# Mutating a nanobody against a DUF7848 domain-containing protein

The target was a DUF7848 domain-containing protein from Actinomycetes.

Target sequence: MMRAVIGHVPHKITVHPATVTYGAACLGCTWRIKGKRSAEVVHDACVEHGLASRNGHVQFCTRAQGISYVLRQAPGTREWPRPPKIQVPLADSDRDGLGTTFRDPLATDAAVDEPTHEIVVHQQTVMYGADCLSCTWKAEREEAPERVQDACMAHTGRDMHELFRTVTEGLAYVLPKDRDAPKRTPDTQTSRGRRRRGSLRKRA

Starting nanobody, numbered sequentially along the chain: QVQLVESGGGLVQAEGSLRLSCLVSGDIFNALYMGWYRQAPGKQREFVARIFVFGSTDYADSVRGRFTISKDNSKKTLYLQMGSLQPEDTAVYYCRLFTFGSYWGQGTQVTVSS

A model of the two together, with the target as the first chain:
Amino acid sequence: MMRAVIGHVPHKITVHPATVTYGAACLGCTWRIKGKRSAEVVHDACVEHGLASRNGHVQFCTRAQGISYVLRQAPGTREWPRPPKIQVPLADSDRDGLGTTFRDPLATDAAVDEPTHEIVVHQQTVMYGADCLSCTWKAEREEAPERVQDACMAHTGRDMHELFRTVTEGLAYVLPKDRDAPKRTPDTQTSRGRRRRGSLRKRA
Amino acid sequence: QVQLVESGGGLVQAEGSLRLSCLVSGDIFNALYMGWYRQAPGKQREFVARIFVFGSTDYADSVRGRFTISKDNSKKTLYLQMGSLQPEDTAVYYCRLFTFGSYWGQGTQVTVSS
Repeated sequence: MMRAVIGHVPHKITVHPATVTYGAACLGCTWRIKGKRSAEVVHDACVEHGLASRNGHVQFCTRAQGISYVLRQAPGTREWPRPPKIQVPLADSDRDGLGTTFRDPLATDAAVDEPTHEIVVHQQTVMYGADCLSCTWKAEREEAPERVQDACMAHTGRDMHELFRTVTEGLAYVLPKDRDAPKRTPDTQTSRGRRRRGSLRKRA
Repeated sequence: QVQLVESGGGLVQAEGSLRLSCLVSGDIFNALYMGWYRQAPGKQREFVARIFVFGSTDYADSVRGRFTISKDNSKKTLYLQMGSLQPEDTAVYYCRLFTFGSYWGQGTQVTVSS
């Protein structure tokens, strides 16, 4: 959650988590995946595509997008208004056929070998953007998410438009996993290259 | 090897229209984004428009509403539709493709007469 003061009024911006979707496109062919609620599903699909391709299609563009909203604090109060209601696209895991039939057998197969490959996002290529949902305004694409968030809040301060489609896009590639890396556990251990470099949540 | 070949430049009267094309050849189908830049004599190269692989577009303020970027994936071609052209749009226009590397075309001249 990012906050700013615009015209002496506190603002904050947040993404609505139920609206976030993920996708990817192969750089070497027409293969794409989009509209997924899980980044890991997209990442696994990219690895599978790369391993199955004859020409080693291991380079991808990845995307995350969602609906973000800005709240303005009313003058003379410390309370924030309620978040706006946002129409969430239907995401129905029961409609995948599993809720009316037997459970997916692959969900119970814990003996499946660990993946031999992983997708790695090239952080230096990651760009952030936002489109106003009420007009034609767009934030310039930026390497720092805070600049896009500040631009959205400033737009709200000027035009009182509170809803934005926010997007993150970057380049990624599939690599063999490092066999010597520790197994992934709940987030209490360091892992090779897993943390974002130069976390930007607290930039000036 | 990736090659970018621009075409469609030329001389046009003010308020006229022109469509630039950029043919992408080589072993690449997509990029993070593709775009157009321009350089007028004695000036720095400047951003004009770009389109991301998932369809989002950005425009420089000086061309917003007059220019439209698009791409045809089946033809591997990027377009810039330029309308309401003015003498200050006179420049060499360059196609750019940004992926694991940045690739530029040779440029095409656009001249807008008053």

All structures and effects on binding described here were computed by a prediction model, and none was measured.

## Phenylalanine 54 to lysine

The first variant changed phenylalanine 54 to lysine in the nanobody's CDR2. The ring had rested against target strand residues Ala24, Ala25, Cys61 and Arg63.

The variant ranked far lower than the starting design, and no reliable complex was predicted. Lysine probably suited this largely nonpolar patch poorly, since it removed a flat hydrophobic surface and brought a positive charge near target Arg63.

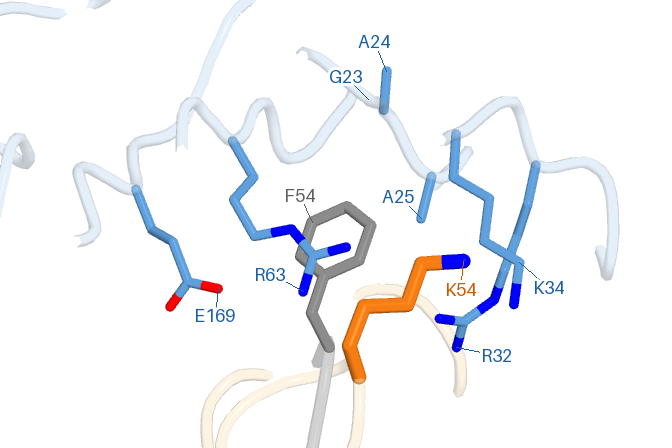
Phenylalanine 54 to lysine, laid onto the earlier pose near target Ala24, Ala25 and Arg63, with the old side chain gray, the new one orange and target residues blue. In every panel, a dashed line is a polar contact in that particular model; a bond that most other predictions lack is treated as absent in the text.

## Tyrosine 33 to valine

In CDR1, tyrosine 33 was changed to valine. The tyrosine had only grazed target Met127.

Computed binding went down sharply, and the model could not place the nanobody with confidence. So faint a contact does not explain the loss, although the ring may have supported neighboring binding loops.

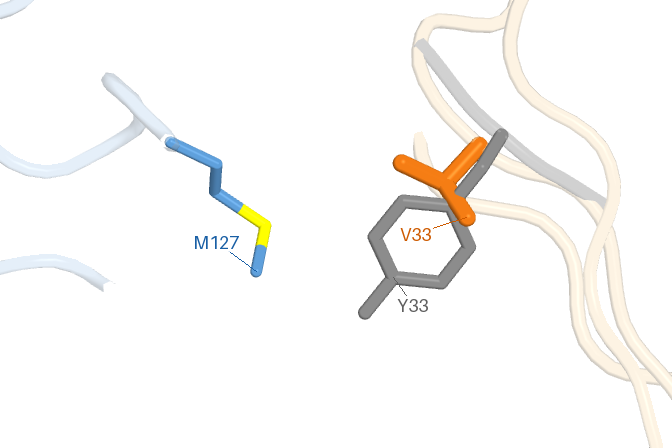
Tyrosine 33 to valine, laid onto the earlier pose beside target Met127.

## Arginine 50 to tyrosine

This variant changed arginine 50 to tyrosine in CDR2, where the arginine had made marginal contact with target Met127 and Arg141.

It was far inferior by the score and gave no dependable pose. Again the contacts offered little explanation, a reminder that a residue can matter while scarcely reaching the target.

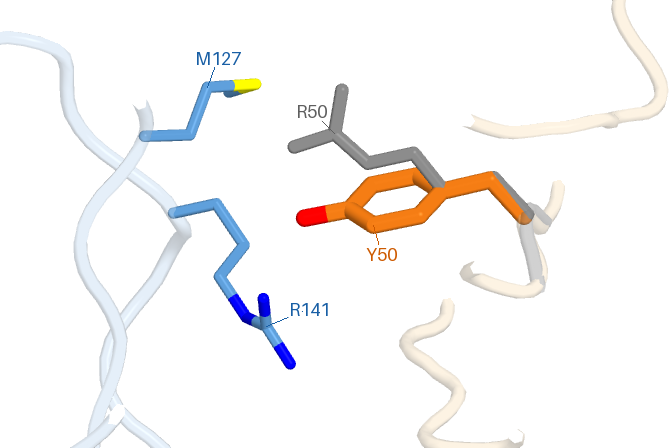
Arginine 50 to tyrosine, laid onto the earlier pose near target Met127 and Arg141.

## Leucine 32 to methionine

Leucine 32 in CDR1 was mutated to methionine. The leucine had sat against target Cys61, Glu169, Gly170 and Leu171.

Predicted affinity was higher, and this variant became the best design so far. Methionine kept those neighbors and also reached target Thr125, probably because its longer, unbranched chain could extend further while staying hydrophobic. Elsewhere, binder Val53 gained contact with target Ala25, and binder Asp58 engaged target Arg141. Binder Phe29 lost a backbone hydrogen bond to target Leu27, and binder Phe100 lost contact with target His122.

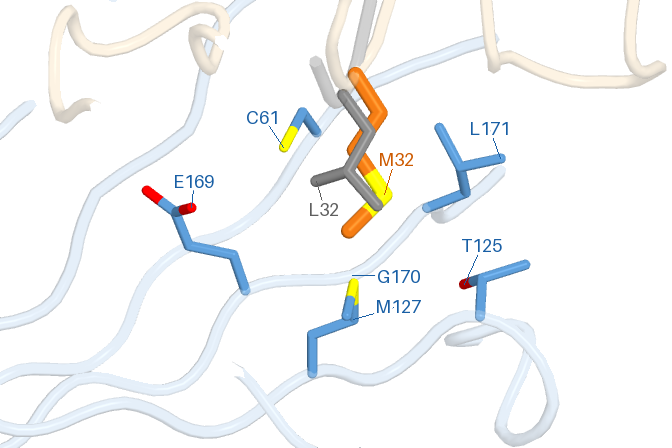
Leucine 32 to methionine among target Cys61, Thr125, Glu169, Gly170 and Leu171.

## Valine 53 to aspartate and phenylalanine 100 to leucine

The Met32 design received both valine 53 to aspartate and phenylalanine 100 to leucine. The CDR2 valine had touched target Ala25 and Cys61, with its backbone hydrogen-bonded to target Arg32. The CDR3 phenylalanine had lain against target Leu27, Gln59, Leu171, Ala172 and Tyr173.

The pair was predicted to be strongly deleterious, with no trustworthy pose. Placing a carboxylate against nonpolar residues could have been costly, but the two mutations were not tested separately.

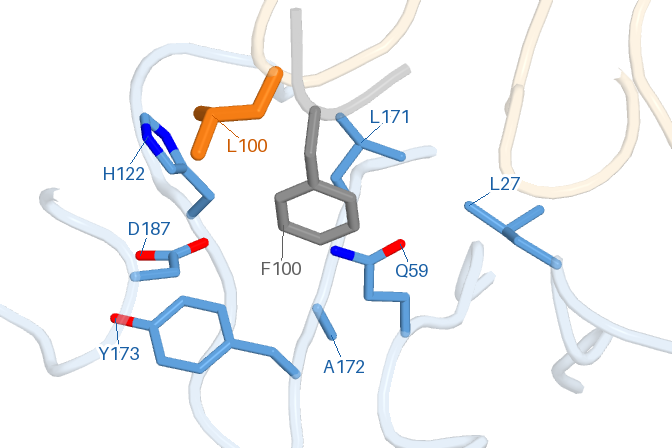
Phenylalanine 100 to leucine, laid onto the earlier pose near target Leu27, Gln59, Leu171 and Tyr173.

## Aspartate 58 to glutamine

The next mutation was aspartate 58 to glutamine in CDR2. The aspartate had leaned on target Arg141 and hydrogen-bonded to its backbone.

The change was predicted to be neutral and was not kept. Glutamine still touched Arg141 but hydrogen-bonded to target Glu140 instead. One polar contact apparently substituted for another, suggesting that the negative charge was dispensable.

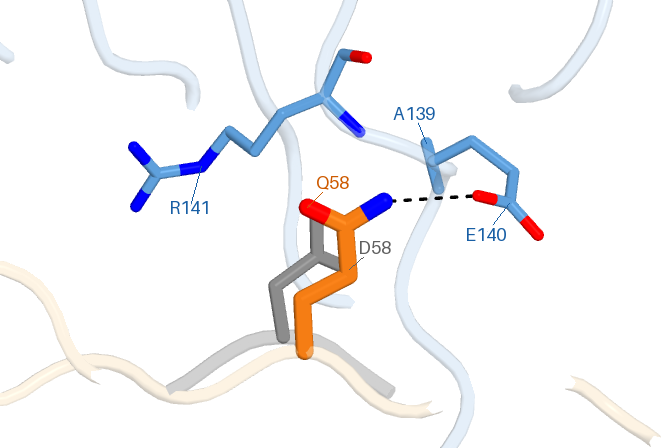
Aspartate 58 to glutamine beside target Ala139, Glu140 and Arg141.

## Phenylalanine 54 to leucine

Here phenylalanine 54 was changed to leucine, replacing the ring that covered target Ala24, Ala25, Cys61 and Arg63.

The variant ranked lower than the Met32 design. Leucine kept contact with both alanines and Arg63, reached target Lys34 and formed a backbone hydrogen bond to Arg63. However, neither it nor binder Met32 now touched target Cys61. New polar contacts from binder Ser56 and Asp58 did not make up the difference, which suggested that the broad ring fitted this surface better than a smaller, branched chain.

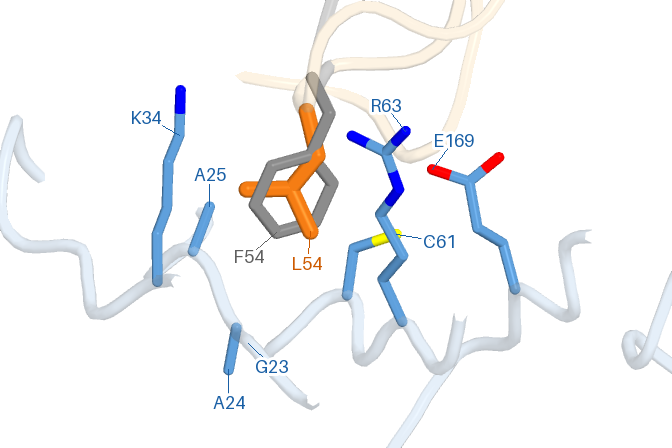
Phenylalanine 54 to leucine near target Ala24, Ala25, Lys34, Cys61 and Arg63.

## Phenylalanine 29 to tryptophan and phenylalanine 100 to glutamine

This variant combined phenylalanine 29 to tryptophan with phenylalanine 100 to glutamine. The CDR1 ring had rested on the target loop at Gly28, Cys29 and Thr30, and the CDR3 ring on target Leu27, Gln59 and Leu171 through Tyr173.

Computed binding went down. Tryptophan made no persistent target contact, and glutamine retained only target Gln59 and Tyr173, although binder Thr99 gained a hydrogen bond to Gln59. Both sites lost nonpolar contact, so either mutation could have been responsible.

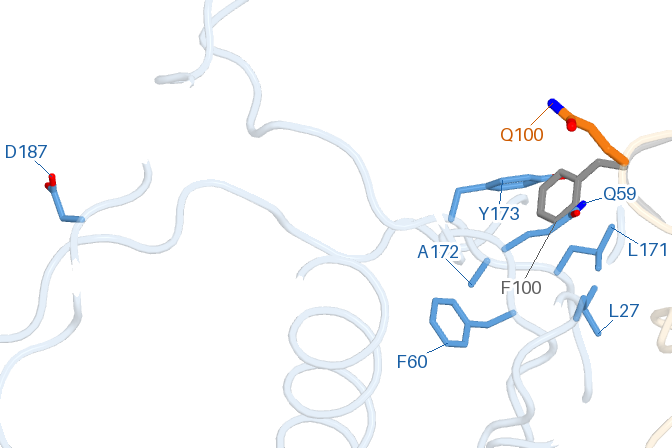
Phenylalanine 100 to glutamine near target Leu27, Gln59, Leu171 and Tyr173.

## Phenylalanine 54 to glutamine

Phenylalanine 54 was next mutated to glutamine, putting a neutral amide where the ring had met target Ala24, Ala25, Cys61 and Arg63.

The result was far inferior by the score, and no convincing complex emerged. Charge repulsion alone therefore seemed unlikely to account for the lysine result. The series suggested that this site needed a hydrophobic side chain, preferably the ring.

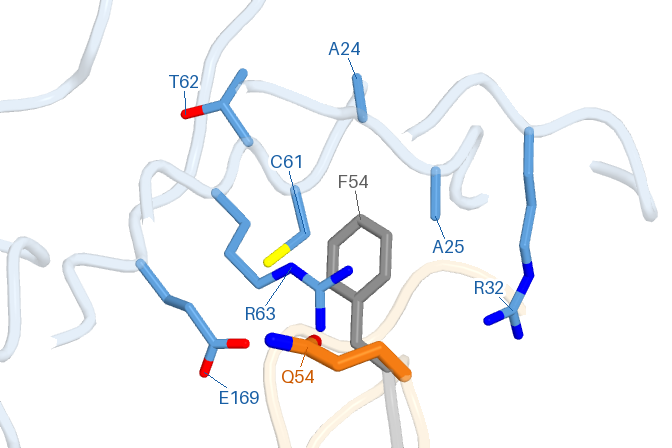
Phenylalanine 54 to glutamine, laid onto the earlier pose near target Ala24, Ala25, Cys61 and Arg63.

## Phenylalanine 52 to tyrosine and threonine 99 to valine

Phenylalanine 52 to tyrosine was paired with threonine 99 to valine. The CDR2 phenylalanine had contacted target Met127, Arg141 and Glu169, while the CDR3 threonine had just brushed target Leu27 and Leu171.

Predicted affinity was lower, so the Met32 design remained the best so far. Tyrosine kept only Arg141, and valine stayed as peripheral as threonine. Binder Val53 also lost target Ala25, and binder Asp58 lost target Arg141. CDR2 may have shifted, but the cause could not be assigned to one mutation.

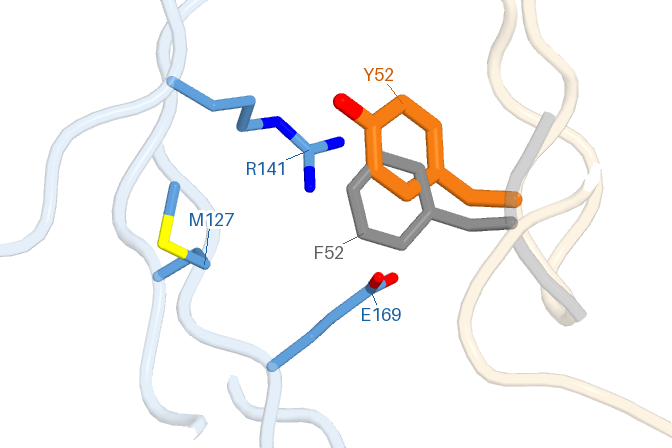
Phenylalanine 52 to tyrosine near target Met127, Arg141 and Glu169.

## Asparagine 30 to glutamate and threonine 99 to leucine

Asparagine 30 to glutamate was made together with threonine 99 to leucine. The CDR1 asparagine had nestled against target Leu27, with a hydrogen bond between their backbones, while the threonine had lightly touched target Leu27 and Leu171.

The variant ranked much lower and could not be confidently positioned. Glutamate is longer than asparagine and cannot donate side-chain hydrogen bonds to backbone carbonyls, so it may have fitted the target loop poorly. The bulkier leucine could also have contributed.

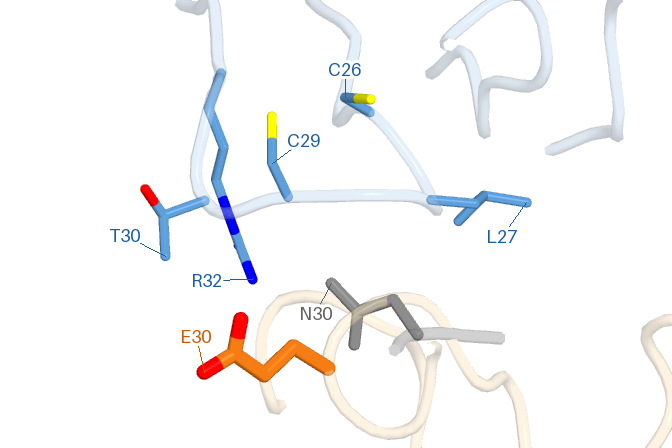
Asparagine 30 to glutamate, laid onto the earlier pose near target Cys26, Leu27 and Cys29.

## Alanine 31 to glycine and phenylalanine 98 to lysine

This variant introduced alanine 31 to glycine in CDR1 and phenylalanine 98 to lysine in CDR3. The alanine had barely reached target Leu27, and the phenylalanine had rested on Thr125 in a target helix.

The combination was predicted to be beneficial and became the best design so far. Glycine only skimmed target Leu27 and Leu171, and lysine had no lasting target contact, so the gain was probably indirect. Binder Ile28 now touched target Leu27, binder Phe29 recovered its backbone bond to that residue, and binder Phe100 regained target His122. Meanwhile, binder Met32 lost target Cys61, and binder Phe52 lost target Met127 and Glu169. The loops may have settled differently, but neither mutation could be credited alone.

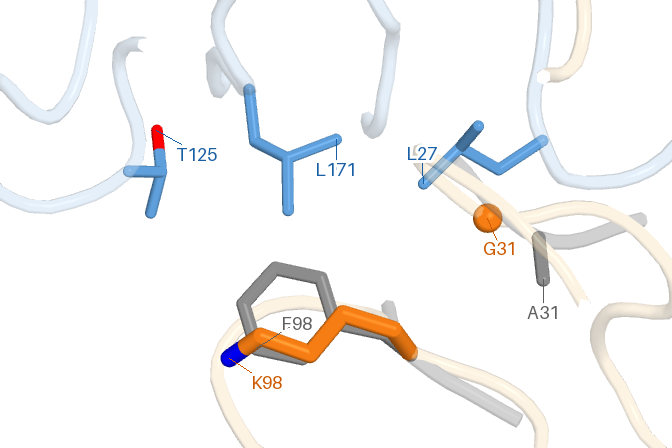
Alanine 31 to glycine and phenylalanine 98 to lysine, with target Leu27, Thr125 and Leu171.

## Phenylalanine 29 to isoleucine

With Gly31, Met32 and Lys98 in place, phenylalanine 29 was changed to isoleucine. The ring had touched target Gly28 and Cys29, and its backbone had hydrogen-bonded to that of target Leu27.

Computed binding went up, making this the best design so far. Isoleucine preserved these interactions, and binder Met32 regained target Cys61. A compact hydrophobic side chain may have let CDR1 sit more snugly, though the unchanged local contacts left the reason uncertain.

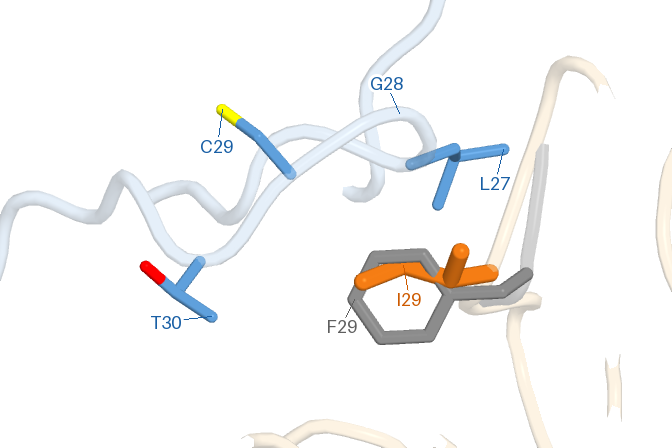
Phenylalanine 29 to isoleucine beside target Leu27, Gly28, Cys29 and Thr30.

## Phenylalanine 100 to valine

In the Ile29 design, phenylalanine 100 was mutated to valine. The ring had spanned target His122, Leu171, Ala172 and Tyr173.

The variant ranked about the same and was not carried forward. Valine touched only His122, and binder Asn30 lost its hydrogen bonds to the backbone of target Cys26 and Cys29. The contacts did not explain this tolerance, but the ring appeared less important than its broad footprint implied.

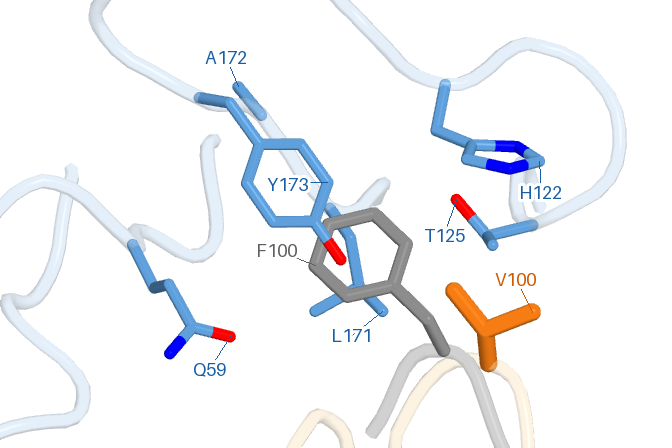
Phenylalanine 100 to valine near target His122, Leu171, Ala172 and Tyr173.

## Valine 53 to glutamine and phenylalanine 54 to leucine

Valine 53 to glutamine was combined with phenylalanine 54 to leucine. The valine had contacted target Ala25 and Cys61 and made a backbone hydrogen bond to target Arg32. The phenylalanine had covered target Ala24, Ala25, Cys61, Arg63 and Glu169.

Predicted affinity was far lower, with no credible pose. Leucine alone had done less harm in an earlier design, so a polar residue at position 53 probably added to the damage, although the backgrounds differed.

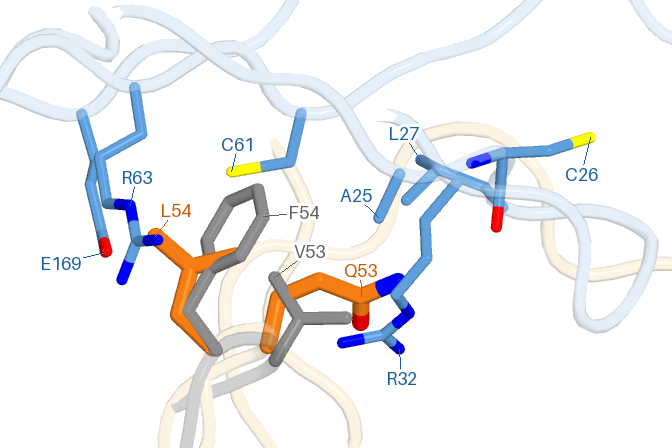
Valine 53 to glutamine and phenylalanine 54 to leucine, laid onto the earlier pose near target Ala25, Arg32, Cys61 and Arg63.

## Phenylalanine 52 to tyrosine

Phenylalanine 52 to tyrosine was now made by itself. In the Ile29 design, this ring touched only target Arg141.

The mutation was predicted to be neutral, and phenylalanine was retained. Tyrosine lay against the same arginine, suggesting that either aromatic ring could serve. This did not prove that valine 99 had caused the earlier pair's decline, because the ring's contacts had since changed.

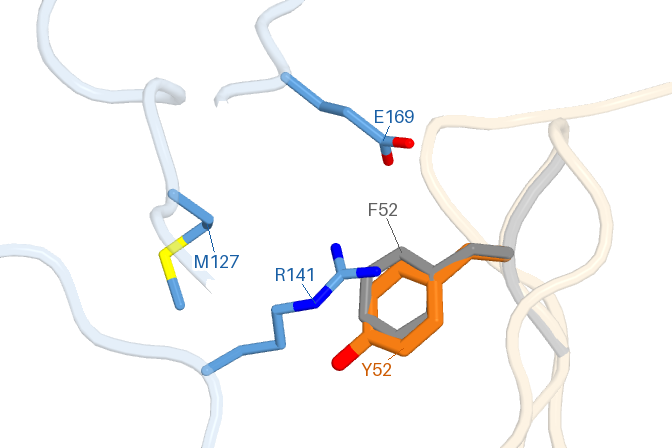
Phenylalanine 52 to tyrosine with target Met127, Arg141 and Glu169.

## Phenylalanine 52 to aspartate

Phenylalanine 52 was also changed to aspartate, replacing the ring beside target Arg141 with a carboxylate.

Computed binding went down steeply. Aspartate formed a salt bridge with Arg141 but also sat close to the negatively charged target Glu169. Binder Ser56 lost its hydrogen bond to Arg141, and binder Asn30 lost its bonds to the backbone of target Cys26 and Cys29. Repulsion and the missing ring probably outweighed the new ion pair.

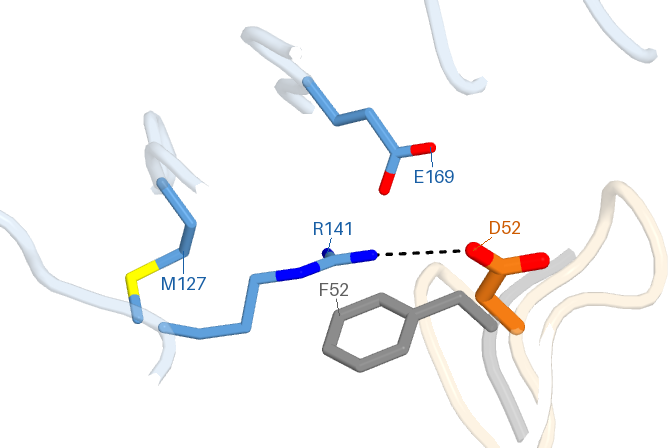
Phenylalanine 52 to aspartate with target Met127, Arg141 and Glu169.

## Methionine 32 to phenylalanine

This variant changed methionine 32 to phenylalanine. The methionine had fitted among target Cys61, Thr125, Met127, Gly170 and Leu171.

It was inferior by the score to the Ile29 design. The ring gained target Glu169 but lost Thr125 and Leu171, and binder Asn30 lost contacts with the target loop around Leu27. Since leucine had also ranked below methionine, the site seemed to reward flexibility and reach more than bulk.

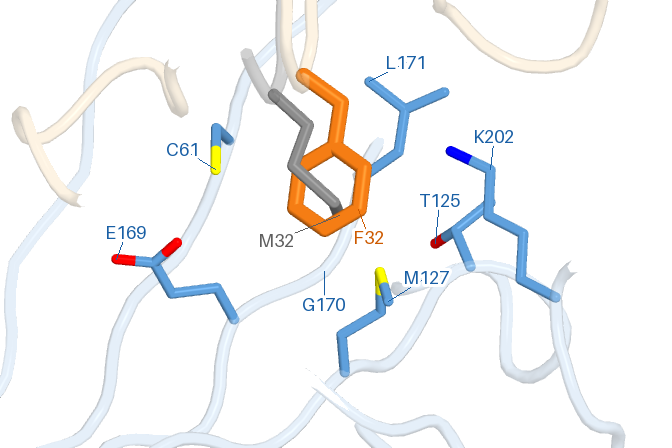
Methionine 32 to phenylalanine among target Cys61, Thr125, Met127, Glu169, Gly170 and Leu171.

## The best design

The best design carried phenylalanine 29 to isoleucine, alanine 31 to glycine, leucine 32 to methionine and phenylalanine 98 to lysine. It ranked far higher than the starting nanobody, and its interface was predicted with confidence.

Its sequence was: QVQLVESGGGLVQAEGSLRLSCLVSGDIINGMYMGWYRQAPGKQREFVARIFVFGSTDYADSVRGRFTISKDNSKKTLYLQMGSLQPEDTAVYYCRLKTFGSYWGQGTQVTVSS

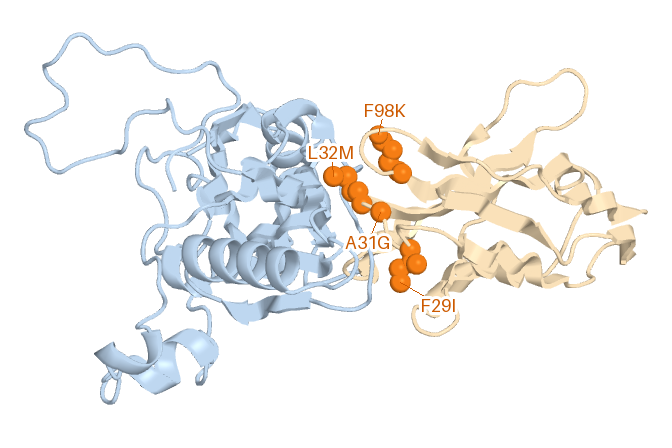
The whole final complex, with the target pale blue, the binder pale orange and side chains that differ from the start as orange spheres.

## What this target wants from a binder

The predictions favored a hydrophobic center around target Ala24, Ala25 and Cys61. Phenylalanine was preferred at binder position 54, with valine beside it at 53 and a flexible methionine at 32 reaching toward target Thr125 and Leu171. Along the target loop from Cys26 to Cys29, they favored a compact isoleucine at binder position 29, next to an Asn30 that hydrogen-bonded to the target backbone. Gly31 and Lys98 were supported only as a pair.

Beside target Arg141, either phenylalanine or tyrosine suited binder position 52. Position 58 accepted glutamine, and position 100 accepted valine despite the lost contacts.

The predictions argued against polar or charged residues at binder position 54, and probably at 53, against an acid at 52 near target Glu169, and against a rigid ring at 32. They also favored keeping binder Tyr33 and Arg50, whose tested replacements were computed to be very costly even though both residues hardly touched the target.